# Fitting a minibinder to 3-dehydroquinate dehydratase

How can one small protein satisfy greasy side chains, exposed backbone and positive charges all at once? This site on bacterial 3-dehydroquinate dehydratase presents them side by side, across a strand edge, a lysine-rich helix and several loops. Our 84-residue binder meets them with its first helix and second strand.

Target sequence: MNNNKLLIINGPGLSDLSNLNEMGYGHLTLDMVRKKCAETCEIFGIKMDFRQTDDETELSRFLIEGIEDFDALIINPVGYSHAPSIDFAIYSSAIKMITQQNKPVIEVHISNIFQQDVENTKPIQVPGGEVGFVSGLGIHSYDLAIRAVNKKLSKN

Starting binder: GETITVTITRRILEVDEDVETEEEYIEAVTEEIMEEYGDLVVEALEKGTTVEIFPLSEKEYALIIIDRDGNTITITIIIIRLTN

Structure prediction before any mutation:
Amino acid sequence: MNNNKLLIINGPGLSDLSNLNEMGYGHLTLDMVRKKCAETCEIFGIKMDFRQTDDETELSRFLIEGIEDFDALIINPVGYSHAPSIDFAIYSSAIKMITQQNKPVIEVHISNIFQQDVENTKPIQVPGGEVGFVSGLGIHSYDLAIRAVNKKLSKN
Amino acid sequence: GETITVTITRRILEVDEDVETEEEYIEAVTEEIMEEYGDLVVEALEKGTTVEIFPLSEKEYALIIIDRDGNTITITIIIIRLTN
Repeated sequence: MNNNKLLIINGPGLSDLSNLNEMGYGHLTLDMVRKKCAETCEIFGIKMDFRQTDDETELSRFLIEGIEDFDALIINPVGYSHAPSIDFAIYSSAIKMITQQNKPVIEVHISNIFQQDVENTKPIQVPGGEVGFVSGLGIHSYDLAIRAVNKKLSKN
Repeated sequence: GETITVTITRRILEVDEDVETEEEYIEAVTEEIMEEYGDLVVEALEKGTTVEIFPLSEKEYALIIIDRDGNTITITIIIIRLTN
């Protein structure tokens, strides 16, 4: 039995995905994403903890838990409507610490962030950290990230 | 120095005639990626590489995978064109 623990963090603006209808991702809700993630984690015996917050202080606290209490991190750092207000540099140090423990970290996005004309539409920069990135695959961005996490954890 | 290698592969995806919206196109392309390239994407993400889907036009999408192995950067581009 696999006892690996995966933290999935969804940052500010992701409690309501209605903005994605205009980008071609249909009627996705965060609950649909959570259910898909739970289904995939169950296939691999991964214990999932799926969180969302609009509060950057709470998001930082979640990342500290990722350093101490989890084996892997998947993070969707910000919804489209909140991207201009987020300073990703705050998160880079915590994510780097997670990667330095040889724990998988993958950044995910439902839509293609590079086609959006807004500030802070780049991957979180983690110099010296090994962070996967997947965007534009809708709900499957999370699913593929979970599968990659499982594969890396199985090699440990 | 680093060496950069680019590989481009083109695929045609036939879809039903009633597929007409951008949402339907993205879903069809995403399903094709999951079915045909899912293992490739998972392998890339496991290594901490970048994977993205990029619309090139109404019916044409690129799956882009950027992988680093030592001093070599490999960029794999799979162009998927939808036809009715």

Each round applies one or more mutations to the running best. Structures and outcomes alike are computed rather than measured, with every effect coming from a comparison of predicted interfaces.

## The paired strands and the end of the helix

Problem: In round 1, what happens on changing binder valine 41 to leucine, valine 51 to phenylalanine and isoleucine 53 to histidine?

Solution: The modelled interface deteriorates sharply. In the starting binder, Val41 touches target Leu144, while binder Val51 and Ile53 pair with the target's strand and rest against its Val134 and Leu137, respectively. The variant cannot be placed reliably. Crowding by larger side chains is plausible, but no single mutation can be blamed.

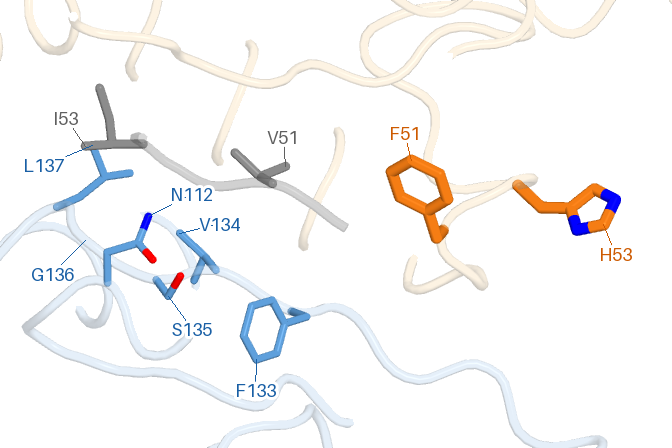
Valine 51 to phenylalanine and isoleucine 53 to histidine, overlaid on the earlier pose near target Val134 and Leu137, with old side chains gray, new ones orange and target residues blue. Only one of the repeated predictions is pictured each time, with dashes for its possible hydrogen bonds; the text follows the consensus of the predictions, so the two can differ.

Problem: Round 2 changes binder glutamate 46 to aspartate. Does length matter when charge stays the same?

Solution: The variant scores below the running best. Glu46 lies against target Lys151, Lys152 and Lys155, forming a salt bridge with the last. Aspartate yields no dependable pose, perhaps because a side chain one carbon shorter struggles to reach those lysines.

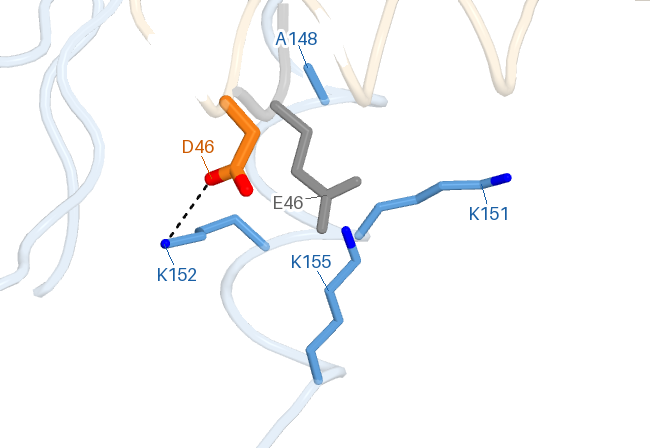
Glutamate 46 to aspartate, beside target Lys151, Lys152 and Lys155.

Problem: How does the binder fare in round 3, with leucine 45 to methionine, glutamate 46 to glutamine and valine 51 to lysine?

Solution: Predicted affinity decreases. Binder Leu45 normally nestles among target Ile106, Gly132, Phe133, Val134 and Leu144, but the variant's contacts are uncertain. Reshaping that packing, neutralizing binder Glu46 or putting a charge beside target Val134 could each contribute.

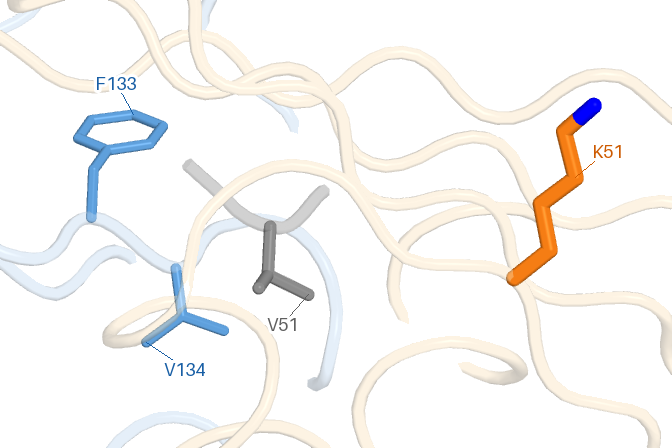
Valine 51 to lysine, overlaid on the earlier pose near target Phe133 and Val134.

## The target's loops and lysines

Problem: Round 4 changes binder glutamate 22 to arginine, isoleucine 26 to phenylalanine and threonine 50 to isoleucine. What follows?

Solution: The modelled interface improves, and all three mutations enter the running best. Arg22 reaches target Gly24, where glutamate has no lasting contact. Phe26 gives up target Gly24, keeps Tyr25 and adds Leu137 and Gly138, suggesting that its ring bridges the target's loops. Ile50, like threonine, rests on target Phe133. The credit belongs to the set.

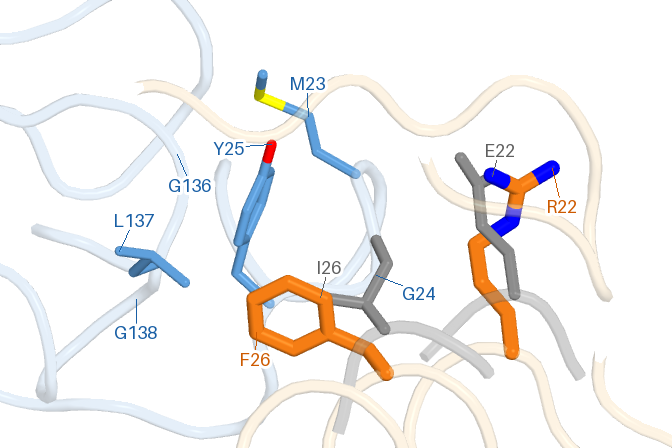
Isoleucine 26 to phenylalanine and glutamate 22 to arginine, near target Gly24, Tyr25, Leu137 and Gly138.

Problem: What does binder glutamate 46 to tryptophan do in round 5?

Solution: It is predicted to be very harmful, and no trustworthy pose emerges. Although aromatic rings can lie against lysines, tryptophan cannot replace the salt bridge to target Lys155. Together with round 2, this suggests that both charge and reach matter here.

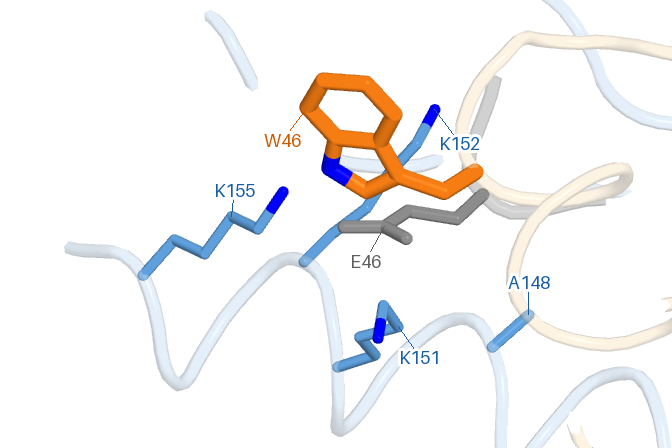
Glutamate 46 to tryptophan, beside target Ala148, Lys151, Lys152 and Lys155.

Problem: Round 6 changes binder isoleucine 50 to valine and glutamate 52 to arginine. How does the pair compare?

Solution: It scores below the running best. The new side chains keep their respective target partners, Phe133 and Phe114, but binder Ile53 loses its backbone hydrogen bond to target Asn112. The smaller side chain or the reversed charge may subtly shift the strand.

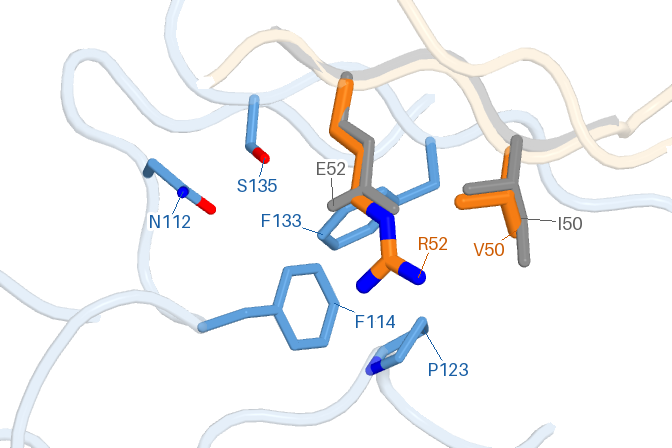
Glutamate 52 to arginine and isoleucine 50 to valine, near target Asn112, Phe114 and Phe133.

## Where helix meets helix

Problem: In round 7, what comes of binder glutamate 43 to tyrosine, glutamate 46 to tryptophan and valine 51 to methionine?

Solution: Predicted affinity decreases steeply. Beforehand, Glu43 only grazes target Lys151, Glu46 pairs with target Lys155 and Val51 sits on target Val134. Afterwards, the binder's placement is unresolved. The tryptophan is very harmful alone in round 5, so this says little about its companions.

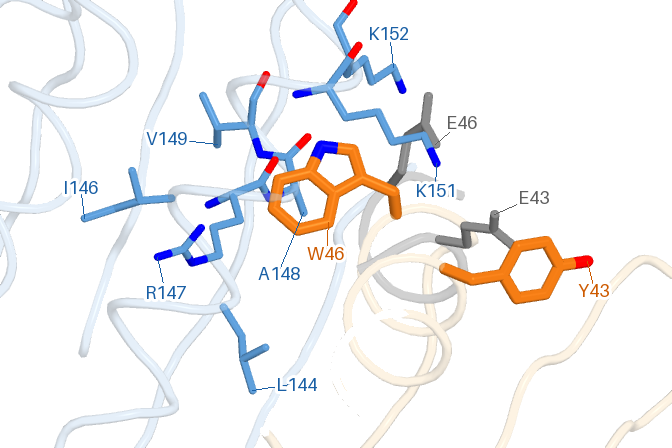
Glutamate 46 to tryptophan and glutamate 43 to tyrosine, overlaid on the earlier pose near target Arg147, Lys151 and Lys152.

Problem: Round 8 changes binder isoleucine 33 to proline, valine 41 to glutamate and glutamate 52 to arginine. What is the effect?

Solution: The modelled interface deteriorates greatly, leaving no credible pose. Ile33 and Val41 ordinarily cover the target's Leu137 and Leu144. Proline tends to disrupt helices and charge is costly to bury, so either could be responsible. Arg52, also present in round 6, may add to the loss.

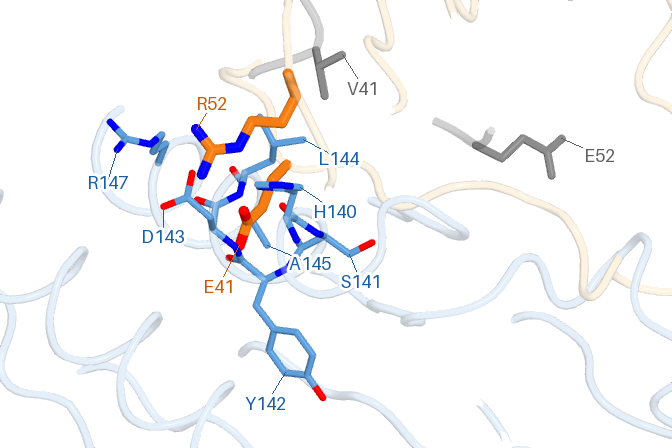
Glutamate 52 to arginine and valine 41 to glutamate, overlaid on the earlier pose with target His140, Leu144 and Arg147.

Problem: Where does binder valine 42 to tyrosine rank in round 9?

Solution: It scores far below the running best. Val42 fits against the target helix at Arg147, Ala148 and Lys151. The tyrosine variant has no well-defined placement, probably because the helices sit too close to admit a large ring.

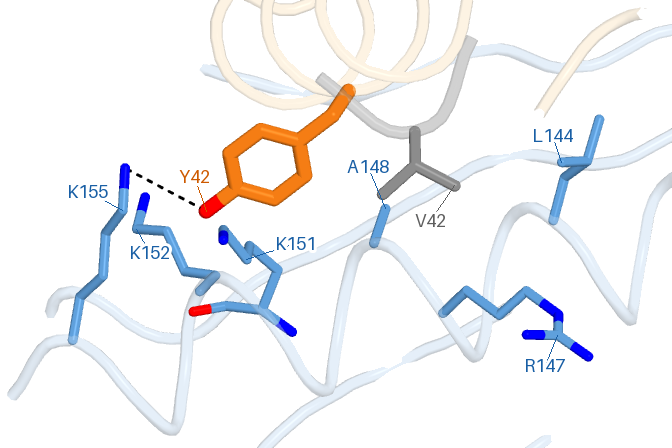
Valine 42 to tyrosine, facing target Arg147, Ala148 and Lys151.

Problem: Round 10 changes binder leucine 45 to valine and phenylalanine 54 to methionine. How does the interface respond?

Solution: The pair is predicted to be very harmful. Val45 keeps target Ile106 and Val134 and gains Ala148, but loses Gly132, Phe133 and Leu144. Binder Val51 also slips off target Val134. Met54 merely brushes target Asn112 and Gln115, whereas phenylalanine leans on the former. An underfilled pocket around position 45 is a reasonable inference, though neither mutation is tested alone.

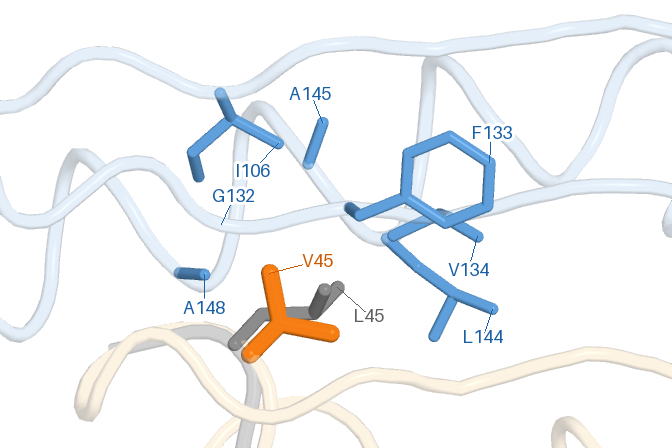
Leucine 45 to valine, among target Ile106, Phe133, Val134, Leu144 and Ala148.

## Along the binder's strand

Problem: What happens in round 11, with binder threonine 49 to asparagine?

Solution: Predicted affinity increases, and Asn49 joins the running best. Both residues make the same backbone hydrogen bond with target Phe133. Elsewhere, binder Glu46 gains a salt bridge to target Lys151, while binder Arg22 leaves target Gly24. The local contacts do not explain the gain, which may be indirect.

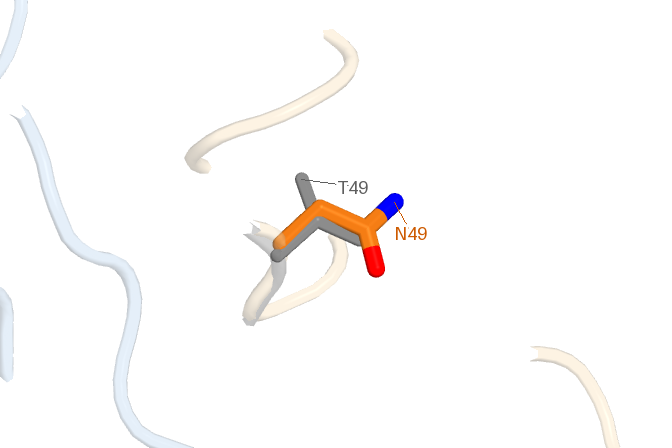
Threonine 49 to asparagine, with no target residue near enough to draw.

Problem: Round 12 changes binder glutamate 23 to serine and isoleucine 53 to valine. What do smaller side chains do here?

Solution: The modelled interface improves, and both are carried forward. Glu23 rests on target Gly26, whereas Ser23 only skims that loop. Val53 loses contact with target Gly136 but keeps Leu137, along with backbone hydrogen bonds to target Asn112 and Ser135. Binder Arg22 regains target Gly24. Trimming may let neighbours settle, though the individual effects are not separated.

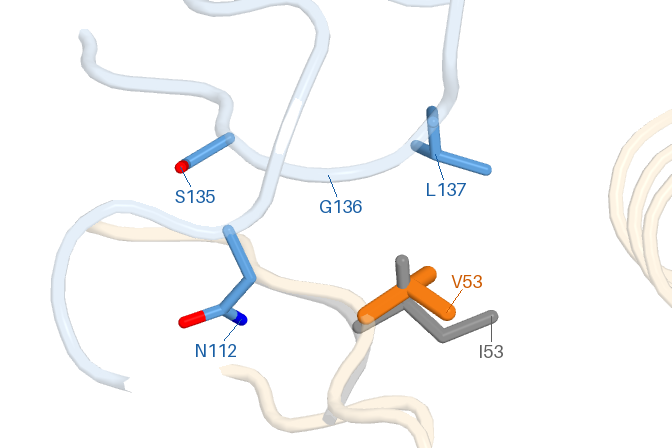
Isoleucine 53 to valine, near target Asn112, Ser135, Gly136 and Leu137.

## Around target Leu137 and Leu144

Problem: In round 13, how do binder threonine 30 to serine and valine 42 to leucine fare?

Solution: The variant scores far below the running best. Thr30 touches target Leu137 and His140, but serine retains only the histidine. Leu42 adds target Leu144 to valine's partners, Arg147 and Ala148. Lost packing at position 30 or excess bulk at 42 could explain the drop, and an added contact is evidently no guarantee of a better fit.

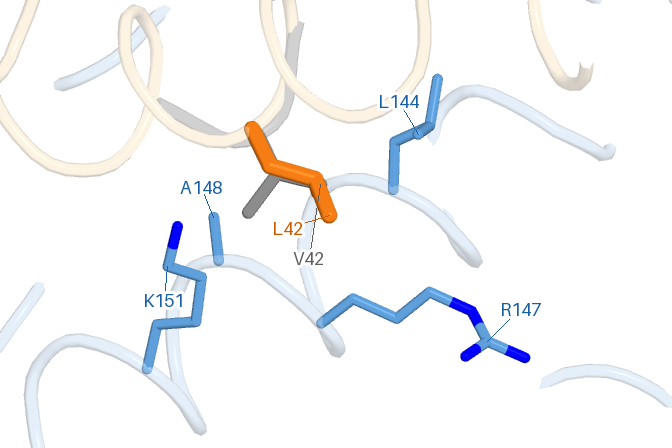
Valine 42 to leucine, facing target Leu144, Arg147 and Ala148.

Problem: Round 14 changes binder threonine 30 to isoleucine. What does a more hydrophobic residue bring?

Solution: Predicted affinity decreases sharply. Ile30 still meets target Leu137 and His140, but binder Ile33 loses its contact with that leucine. The larger side chain may displace its helical neighbour from their shared partner.

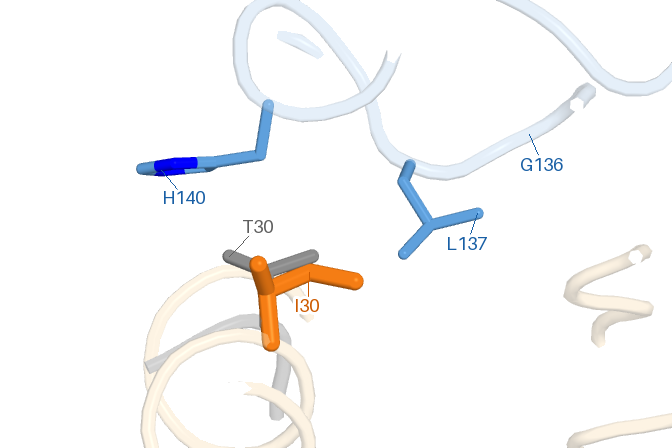
Threonine 30 to isoleucine, beside target Gly136, Leu137 and His140.

Problem: What results in round 15 from binder valine 41 to leucine, lysine 47 to glutamate and phenylalanine 54 to valine?

Solution: The set is predicted to be harmless but no real help, so the running best stands. Leu41 keeps target Leu144, and Glu47 drops a marginal contact with target Glu130. Val54 gives up target Gln115 and just grazes Asn112, while binder Thr30 loses target His140. Leucine's apparent acceptability here points suspicion in round 1 toward the strand mutations.

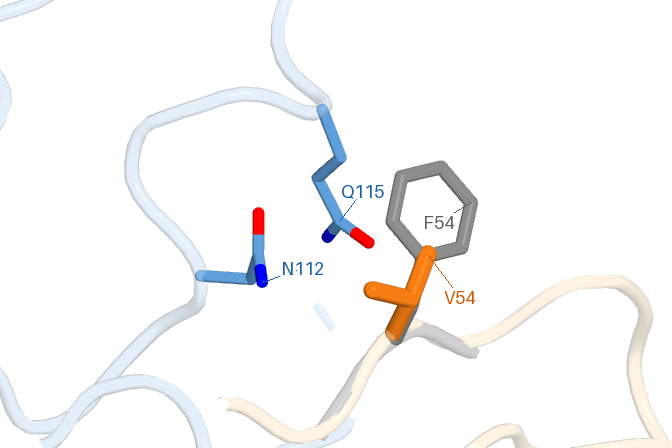
Phenylalanine 54 to valine, near target Asn112 and Gln115.

Problem: Round 16 changes binder arginine 22 to glutamine, asparagine 49 to threonine and valine 53 to asparagine. Where does this land?

Solution: It scores about level with the running best and is not carried forward. Gln22 keeps target Gly24 but loses arginine's packing against target Met23 and its hydrogen bonds to the backbone of target Glu22 and Met23. Thr49 preserves the strand pairing. Asn53 retains valine's contacts and also touches target Gly136, hydrogen bonding to its backbone. Gains and losses may cancel.

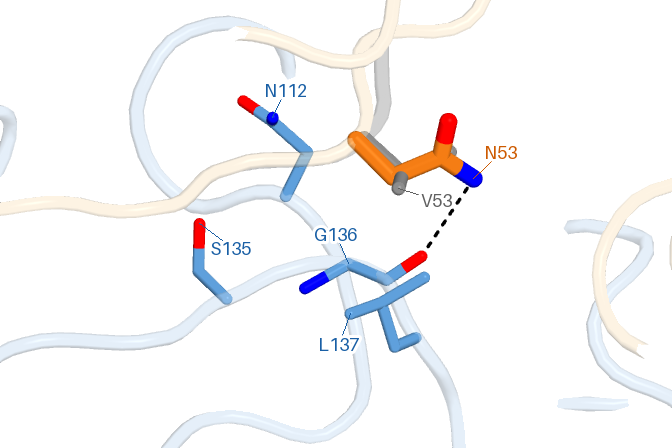
Valine 53 to asparagine, near target Asn112, Ser135, Gly136 and Leu137.

## The whole interface

The best design overall comes from round 12 and scores far above the start. It carries Arg22, Ser23, Phe26, Asn49, Ile50 and Val53.

Final binder: GETITVTITRRILEVDEDVETRSEYFEAVTEEIMEEYGDLVVEALEKGNIVEVFPLSEKEYALIIIDRDGNTITITIIIIRLTN

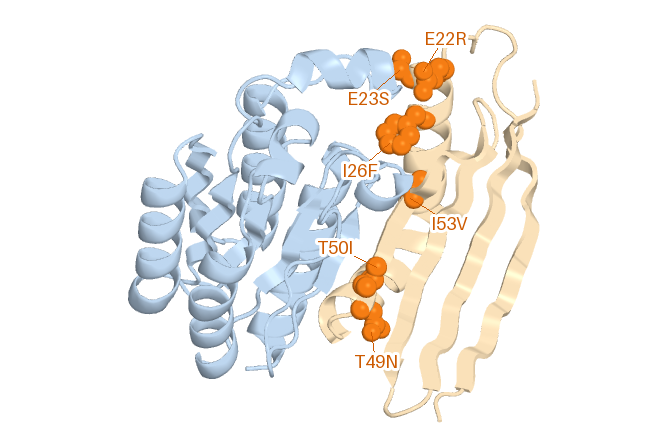
The final complex, with the target pale blue, the binder pale orange and side chains that differ from the start as orange spheres.

The predictions favor a binder whose strand pairs with target Phe133 and Ser135 through the backbone at positions 49, 51 and 53. Asparagine is preferred at 49, and valine serves at 51 and 53, with asparagine apparently tolerated at 53. Every variant with something larger at 51 scores lower, though always alongside other mutations.

On the binder's helix, they favor closely fitted side chains: Leu45 in the hydrophobic pocket, compact Val42 against the target helix, Thr30 and Ile33 over target Leu137, and valine or leucine at 41 on target Leu144. Binder Glu46 supplies a long acidic side chain for the target's lysines. At the helix's other end, Arg22 and aromatic Phe26 reach the target's loops and are favored as a group with Ile50.

The clearest things to avoid, each predicted to be harmful alone, are aspartate or tryptophan at 46, tyrosine at 42 and isoleucine at 30. Combined mutations also caution against shortening binder Leu45, putting proline in the helix or placing charge against the target's hydrophobic surface.